# Minibinder mutations against a CopG ribbon-helix-helix protein

An exposed β-strand next to a pair of helices poses two chemical problems at once. The strand's backbone needs hydrogen-bond partners to replace water, while the nearby hydrophobic side chains need covering without stranding the charged groups around them. That was the site here, on a ribbon-helix-helix CopG domain-containing protein from Actinomycetes (the sequence may be just one domain of it). All structures and binding effects below are model predictions, and none was measured experimentally.

Target sequence: MNVSVRLDDRLAERLRLRARAAGESLSERLRRYAEEGARRDEHPLITFRDGPNGRRAGVIGGPDVWEIAMWIDDLGPVDDPTAELAADGTATRPQIDAALAYRRAYPDEIQARIDLHRSETAVADNR

Starting binder, 89 residues: GLSAEERVALALRKIISAVARGDREAFTIDAKEGSEEDGEDPGALYIRLTYSPDLDEDDEDAEEIEEAYREAFRLFLDSFVSLYKRILN

Computed backbone of the complex, before any changes:
């Protein structure tokens, strides 16, 4: 089944101009925004931003989700890794909790970014 | 039994979840020009959402469930257009 909604003409023109400038199809841009919007509805402390390795999830006012996830994993088997990371001052406890909730929902996405970073770091260190 | 409002809320949650997962088999979003055959303005841009819910056509409530999905689609698209308008402005 399908439903169509008319887009306001001024909004449509701005969308066309932005998609053309970015070299995207209009449908590609709309799908990305819909996906991000739905994820923000489910995870209200998460936002999306552009970076050198593409579009990525991060906590509002804080680090990227993959960074927090990696730092938590690097602490190893401790009783309260969130509290230890928060004591560092890099991220607050609510920000860390939000990032870990996003990772639980989208584990392959976050692990892929951790793996990419670790691979790039190993190459830079000649191992 | 579920009320009509409860059916719309349930359908909307299922649509949002499918969109968040990027489930292209369950739904697609396209930009299209209006279709005169559908009574649309051919000079305007439309956003079309296509969703294929797993409905049991033998369910005695199937018609009410389908109507709930159509209403949930309109609510989702209206919310999306409102959010997108804010982002662009």

In the starting model, the binder's second strand paired with the target's N-terminal strand. Binder Leu45, Ile47, Leu49 and Tyr51 made backbone hydrogen bonds to target Leu7, Val5, Val3 and Met1, respectively. The binder's second helix lay across that strand and the neighbouring target helices, while its first helix and first strand met the target helix running from Leu26 to Glu42. Each design below was made from, and compared with, the best one so far, which I call the incumbent.

## Leu77 to Val

Consider Leu77 to Val, in the binder's second helix. Relative to the starting design, predicted affinity was raised. Leucine had rested against target Val3 and Val5, whereas valine touched only Val5 in this model. Elsewhere, binder Tyr51 gained packing on target Met1 and Asn2, and binder Tyr69 lost its contact with Met1.

The shorter side chain may have let the helix settle differently over the target strand while keeping the spot hydrophobic. This design became the incumbent.

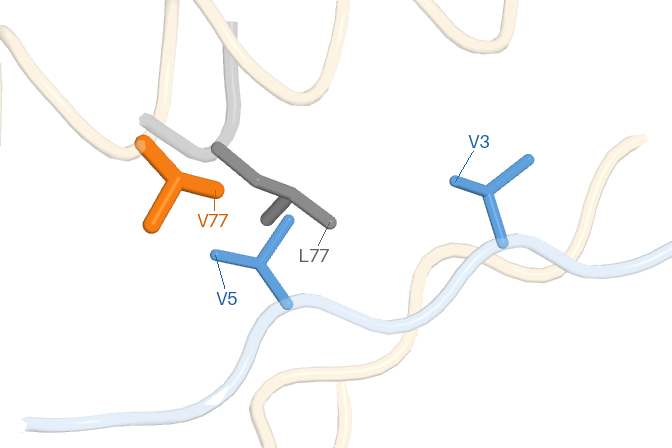
Binder Leu77 to Val beside target Val3 and Val5, with the old side chain in gray, the new one in orange and target residues in blue. These views use one predicted model apiece and draw its polar contacts as dashes; a bond that most other predictions lack is treated as absent in the text.

## Lys85 to Tyr

The way I see it, Lys85 to Tyr was a gain for predicted binding. In the incumbent, this lysine near the end of the second helix had no steady partner on the target. Tyrosine lay against target Leu11.

An aromatic ring offers a leucine a broader, less flexible surface than lysine does, which plausibly explains the gain, although contacts also shifted around the target's N-terminus. Tyr85 was carried forward along with Val77.

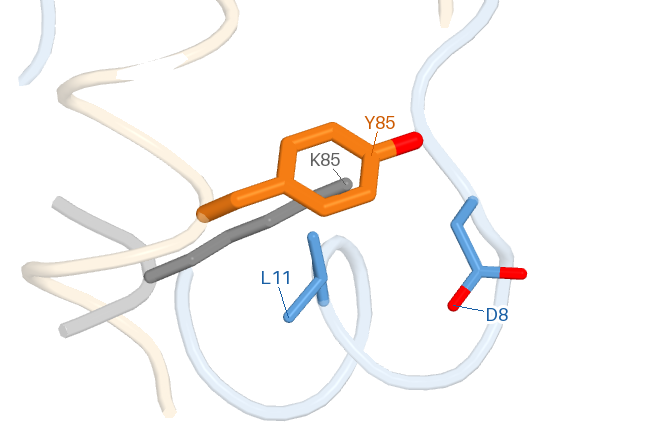
Binder Lys85 to Tyr near target Asp8 and Leu11, with the old binder superimposed on the new pose.

## Arg70 to Glu

With Arg70 to Glu, the binder's computed affinity fell. Arginine, on the second helix, had packed against target Met1, but glutamate touched target Val3 instead. Binder Tyr69 and Phe73 also lost Met1, although binder Glu66 picked it up.

My inference is that a shorter, negatively charged side chain made a poorer cover for the methionine than arginine's long aliphatic stem. The incumbent kept Arg70.

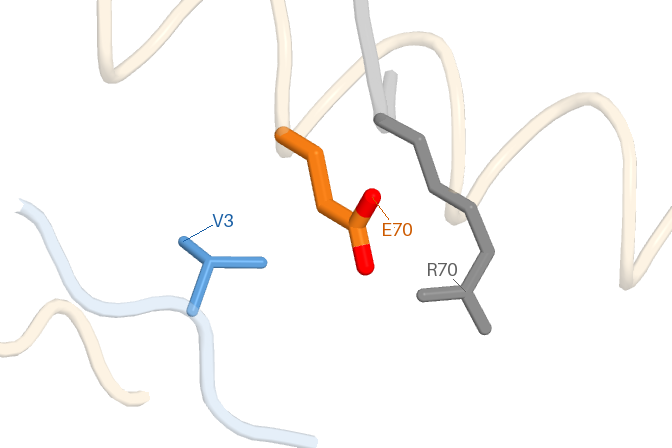
Binder Arg70 to Glu near target Val3, with the old binder superimposed on the new pose.

## Ala31 to Asn

For modelled binding to the target, Ala31 to Asn was harmful. This first-strand alanine had touched target Leu26 and hydrogen-bonded through its backbone to target Ser27. Asparagine kept both partners and reached target Leu30 as well. However, binder Ile29 lost Leu30, and binder Asp30 lost its salt bridge to target Arg31.

An amide is costly to strip of water between leucines, and its bulk may have displaced its neighbours. Ala31 stayed.

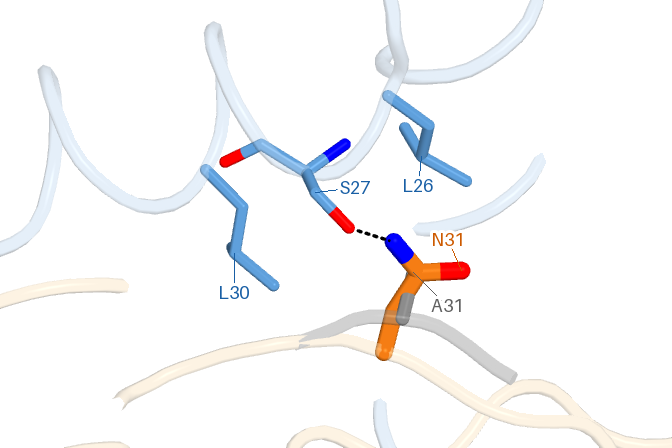
Binder Ala31 to Asn with target Leu26, Ser27 and Leu30.

## Arg48 to Met

Consider Arg48 to Met, on the binder's pairing strand. Relative to the incumbent, predicted affinity was lowered. Arginine had only grazed target Asn2, Val3 and Ser4. Methionine packed against Asn2, but binder Tyr69, Arg70 and Phe73 all lost contact with target Met1.

Closer local packing thus seemed to come at the expense of the helix's hold on the target's N-terminus, despite some new contacts elsewhere. The mutation was dropped.

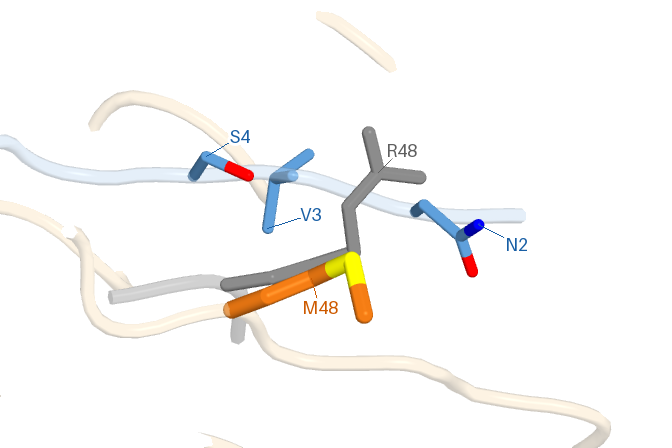
Binder Arg48 to Met alongside target Asn2, Val3 and Ser4.

## Ile29 to Asn

As I read it, Ile29 to Asn was a non-event for predicted binding. Isoleucine, in the first strand, had leaned on target Leu30 and Arg31 and made a backbone hydrogen bond to Arg31. Asparagine replaced these with a hydrogen bond to the backbone of Leu30.

Either the exchange was roughly even or the original packing was worth little. The incumbent was unchanged.

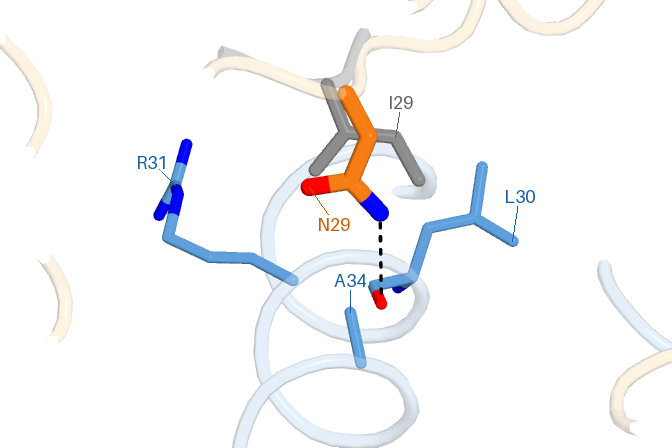
Binder Ile29 to Asn with target Leu30, Arg31 and Ala34.

## Arg48 to Gly

With Arg48 to Gly, expected affinity fell. Like arginine, glycine made only glancing contact with the target strand. Among other shifts, binder Thr50 lost target Asn2 and binder Tyr69 lost target Met1.

Glycine's flexibility generally suits β-strands poorly, but that cannot explain why methionine also did worse. Both mutations removed a positive charge, so arginine may have contributed through electrostatics or by supporting the binder's fold. The direct contacts did not settle the question. Arg48 was retained.

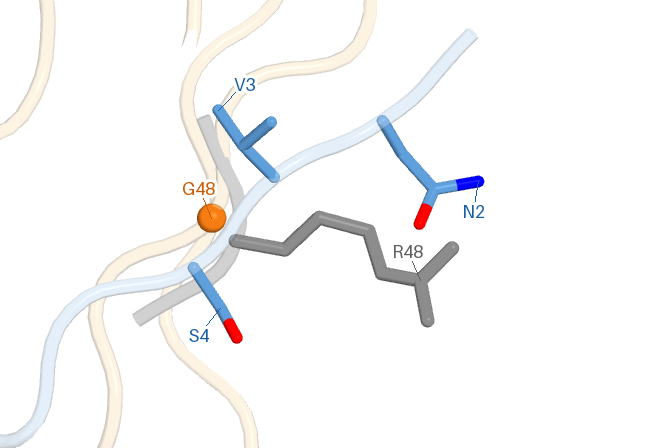
Binder Arg48 to Gly alongside target Asn2, Val3 and Ser4.

## Ala20 to Ile

For predicted binding, Ala20 to Ile was severely harmful. Alanine, in the first helix, had sat against target Ala38 and Arg39, with a backbone hydrogen bond to Arg39. Isoleucine touched target Ala38, Glu42 and Tyr106 but lost Arg39 altogether. One turn away, binder Ile16 lost its packing on target Ala38 and Glu42.

Alanine lets helices approach closely, and a bulky β-branched replacement probably wedged these two out of their fit. The incumbent kept Ala20.

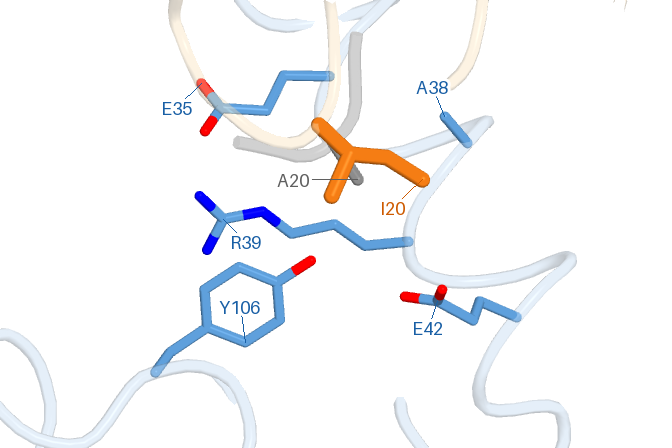
Binder Ala20 to Ile among target Glu35, Ala38, Arg39, Glu42 and Tyr106.

## Tyr84 to Leu

Consider Tyr84 to Leu, in the second helix. Compared with the incumbent, computed affinity was raised. Tyrosine had contacted target Leu7, Leu30 and Tyr33, and leucine kept the latter two. Binder Phe80 now reached target Leu30, and binder Glu40 gained a hydrogen bond to target Ser4.

Leucine may have fitted this hydrophobic patch more comfortably, with no hydroxyl to accommodate and more room for Phe80. Leu84 joined Val77 and Tyr85 in the incumbent.

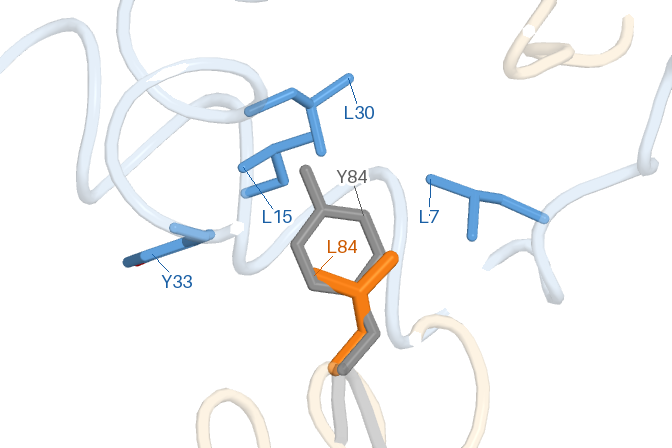
Binder Tyr84 to Leu among target Leu7, Leu15, Leu30 and Tyr33.

## Arg24 to Asn

To my eye, Arg24 to Asn made no real difference to modelled binding. This loop arginine had packed against target Arg31, bringing two positive charges close together. Asparagine had no lasting contact with the target.

Any relief from repulsion may have been offset by the lost packing. The mutation was not carried forward.

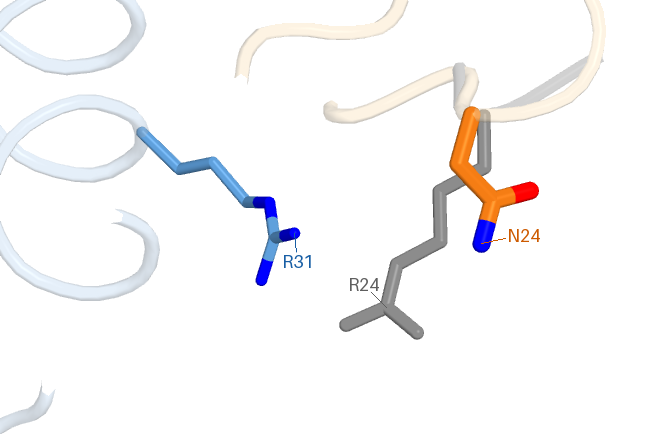
Binder Arg24 to Asn near target Arg31.

## Ile29 to Val

With Ile29 to Val, predicted affinity stayed about where it was. Valine preserved the packing on target Leu30 and Arg31 and made a backbone hydrogen bond to Arg31, which the current incumbent lacked. Binder Asp30 also gained a hydrogen bond to target Ser27.

The smaller β-branched residue apparently did the same job, and the added bonds brought no clear benefit. Ile29 remained.

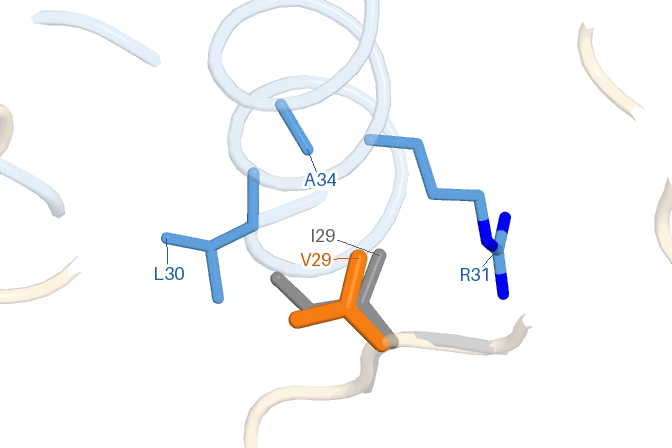
Binder Ile29 to Val with target Leu30, Arg31 and Ala34.

## Thr50 to Leu

For computed binding, Thr50 to Leu was inconsequential. Both residues only brushed target Met1 and Asn2 from the pairing strand.

Extra hydrophobic surface generally pays only when it is buried, and leucine seemed to find little to cover here. The incumbent kept Thr50.

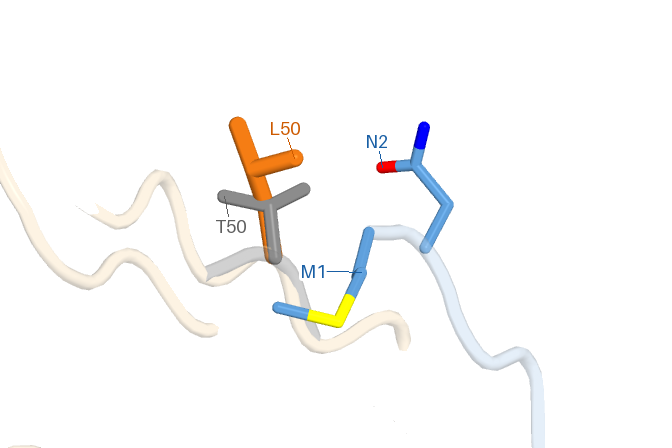
Binder Thr50 to Leu beside target Met1 and Asn2.

## Asn89 to Gln

Consider Asn89 to Gln, at the binder's C-terminus. Predicted affinity was neither appreciably raised nor lowered. Asparagine had skimmed target Arg10, Leu11 and Arg14, whereas glutamine packed against Leu11 and made a backbone hydrogen bond to Arg14.

Chain ends tend to be mobile, which may be why these contacts counted for little. The mutation was not kept.

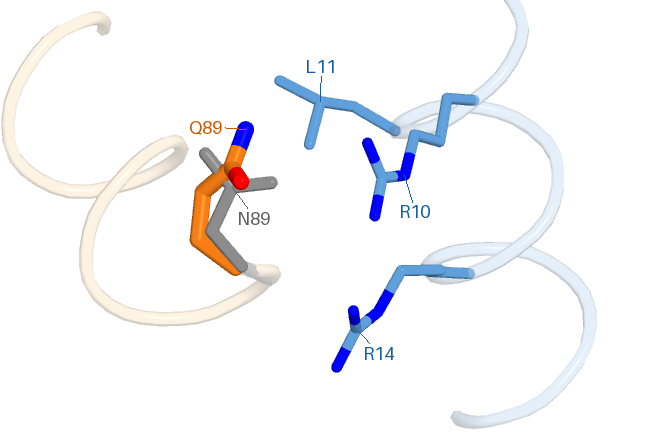
Binder Asn89 to Gln near target Arg10, Leu11 and Arg14.

## Tyr51 to Phe

The way I see it, Tyr51 to Phe was neutral for predicted binding. Phenylalanine lost tyrosine's packing on target Met1 but preserved the backbone hydrogen bond to it.

That suggested the main-chain pairing mattered more at this end of the strand than the hydroxyl or the ring's exact placement. Tyr51 stayed.

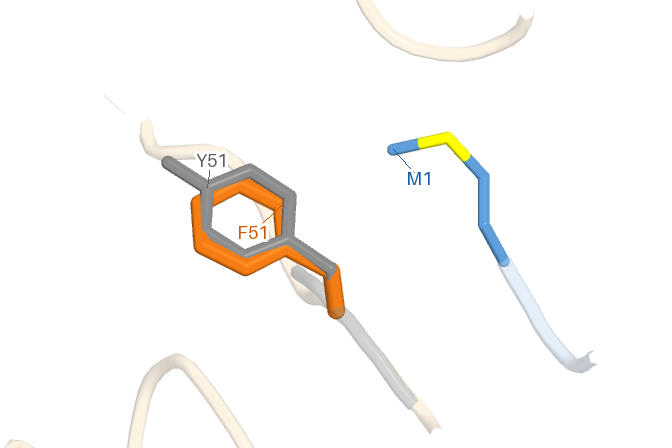
Binder Tyr51 to Phe beside target Met1.

## Arg70 to Phe

With Arg70 to Phe, modelled affinity held about steady. Phenylalanine lay against target Met1, just as arginine had.

A positive charge was therefore apparently unnecessary here. Two quite different side chains that covered Met1 fared alike, while glutamate, which left it, had fared worse. The incumbent retained Arg70.

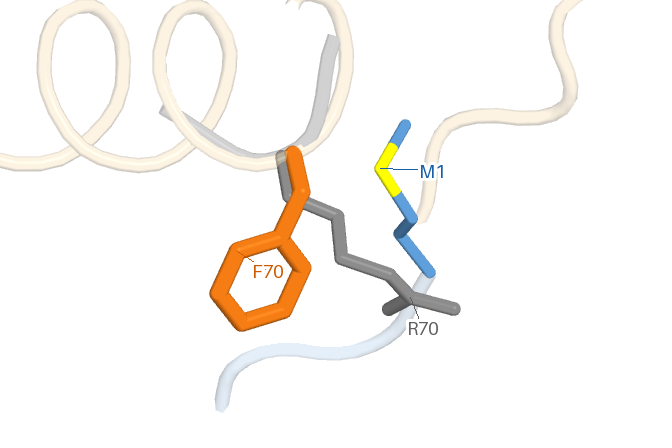
Binder Arg70 to Phe beside target Met1.

## Ile29 to Glu

For predicted binding, Ile29 to Glu was of little consequence. Glutamate kept the packing on target Leu30 and Arg31 and added a salt bridge to Arg31. Nearby, target Ser27 traded its hydrogen bond with binder Ala31 for one with binder Asp30.

Surface salt bridges often barely repay the cost of shedding water, which may have applied here. Like asparagine and valine, glutamate was tolerated but not carried forward.

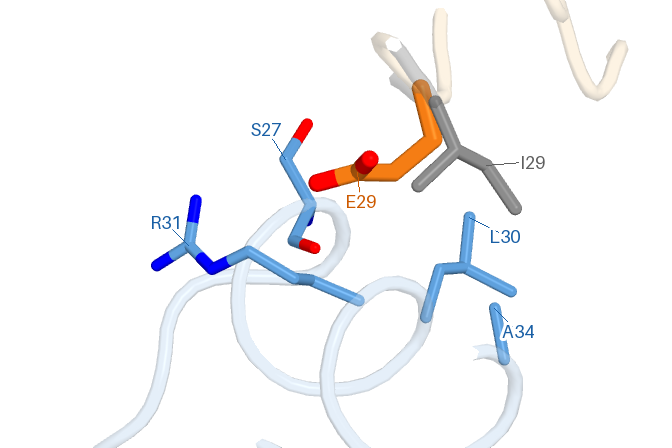
Binder Ile29 to Glu with target Ser27, Leu30, Arg31 and Ala34.

## Asp41 to Arg

Consider Asp41 to Arg, a charge reversal in a binder loop. Relative to the incumbent, expected affinity was essentially unchanged. Aspartate had formed a salt bridge with target Arg6. Arginine put a like charge beside Arg6 but found a new partner in target Asp9, while binder Tyr46 lost contact with target Val5.

With both charges within the loop's reach, one salt bridge seemingly stood in for the other. Asp41 stayed.

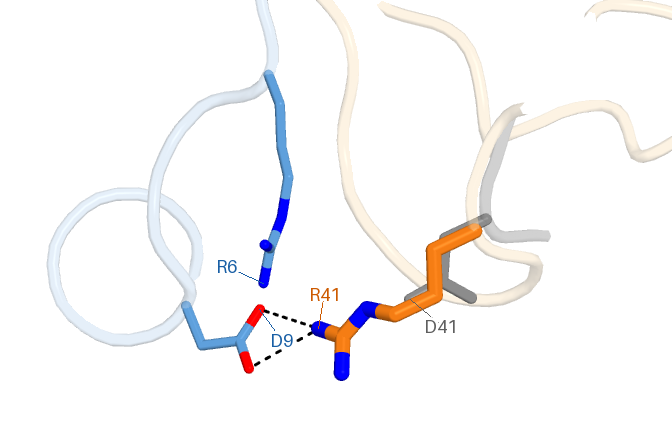
Binder Asp41 to Arg with target Arg6 and Asp9.

## The resulting binder

The best design overall combined Leu77 to Val, Lys85 to Tyr and Tyr84 to Leu, all on the second helix. Its predicted binding was far better than that of the starting design, and its interface was modelled with confidence.

Final sequence: GLSAEERVALALRKIISAVARGDREAFTIDAKEGSEEDGEDPGALYIRLTYSPDLDEDDEDAEEIEEAYREAFRLFVDSFVSLLYRILN

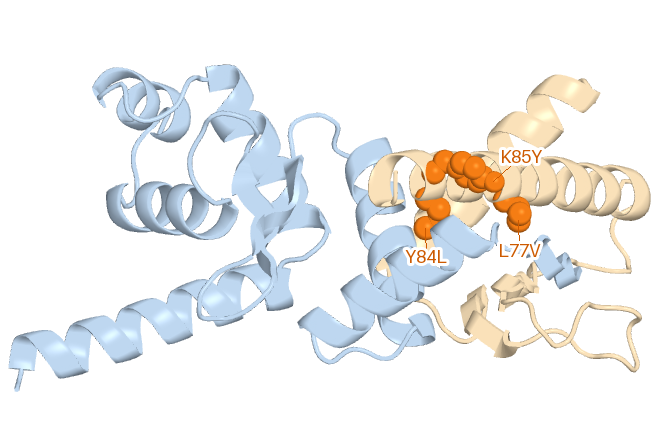
The whole final complex, with the target in pale blue, the binder in pale orange and the side chains that differ from the start as orange spheres.

## What this target wants from a binder

The predictions favor a binder that pairs with the target's N-terminal strand through the backbone of positions 45, 47, 49 and 51, then covers the adjoining hydrophobic surface with a helix. On that helix they favor a compact valine at 77 over the target strand, leucine at 84 beside binder Phe80 against target Leu30 and Tyr33, and tyrosine at 85 on target Leu11. Binder position 70 appears to need a side chain that covers target Met1, and either arginine or phenylalanine served.

The models also favor alanine at binder positions 20 and 31, where space seemed tight, and arginine at 48, for reasons the contacts left unclear. They argue most strongly against bulk at 20, and also against asparagine at 31, glutamate at 70, and methionine or glycine at 48. Binder positions 24, 29, 41, 50, 51 and 89 tolerated the mutations tried, but new hydrogen bonds or salt bridges among them brought no clear predicted gain. The predicted gains came from adjusting the size and shape of the side chains facing the target's hydrophobic surface.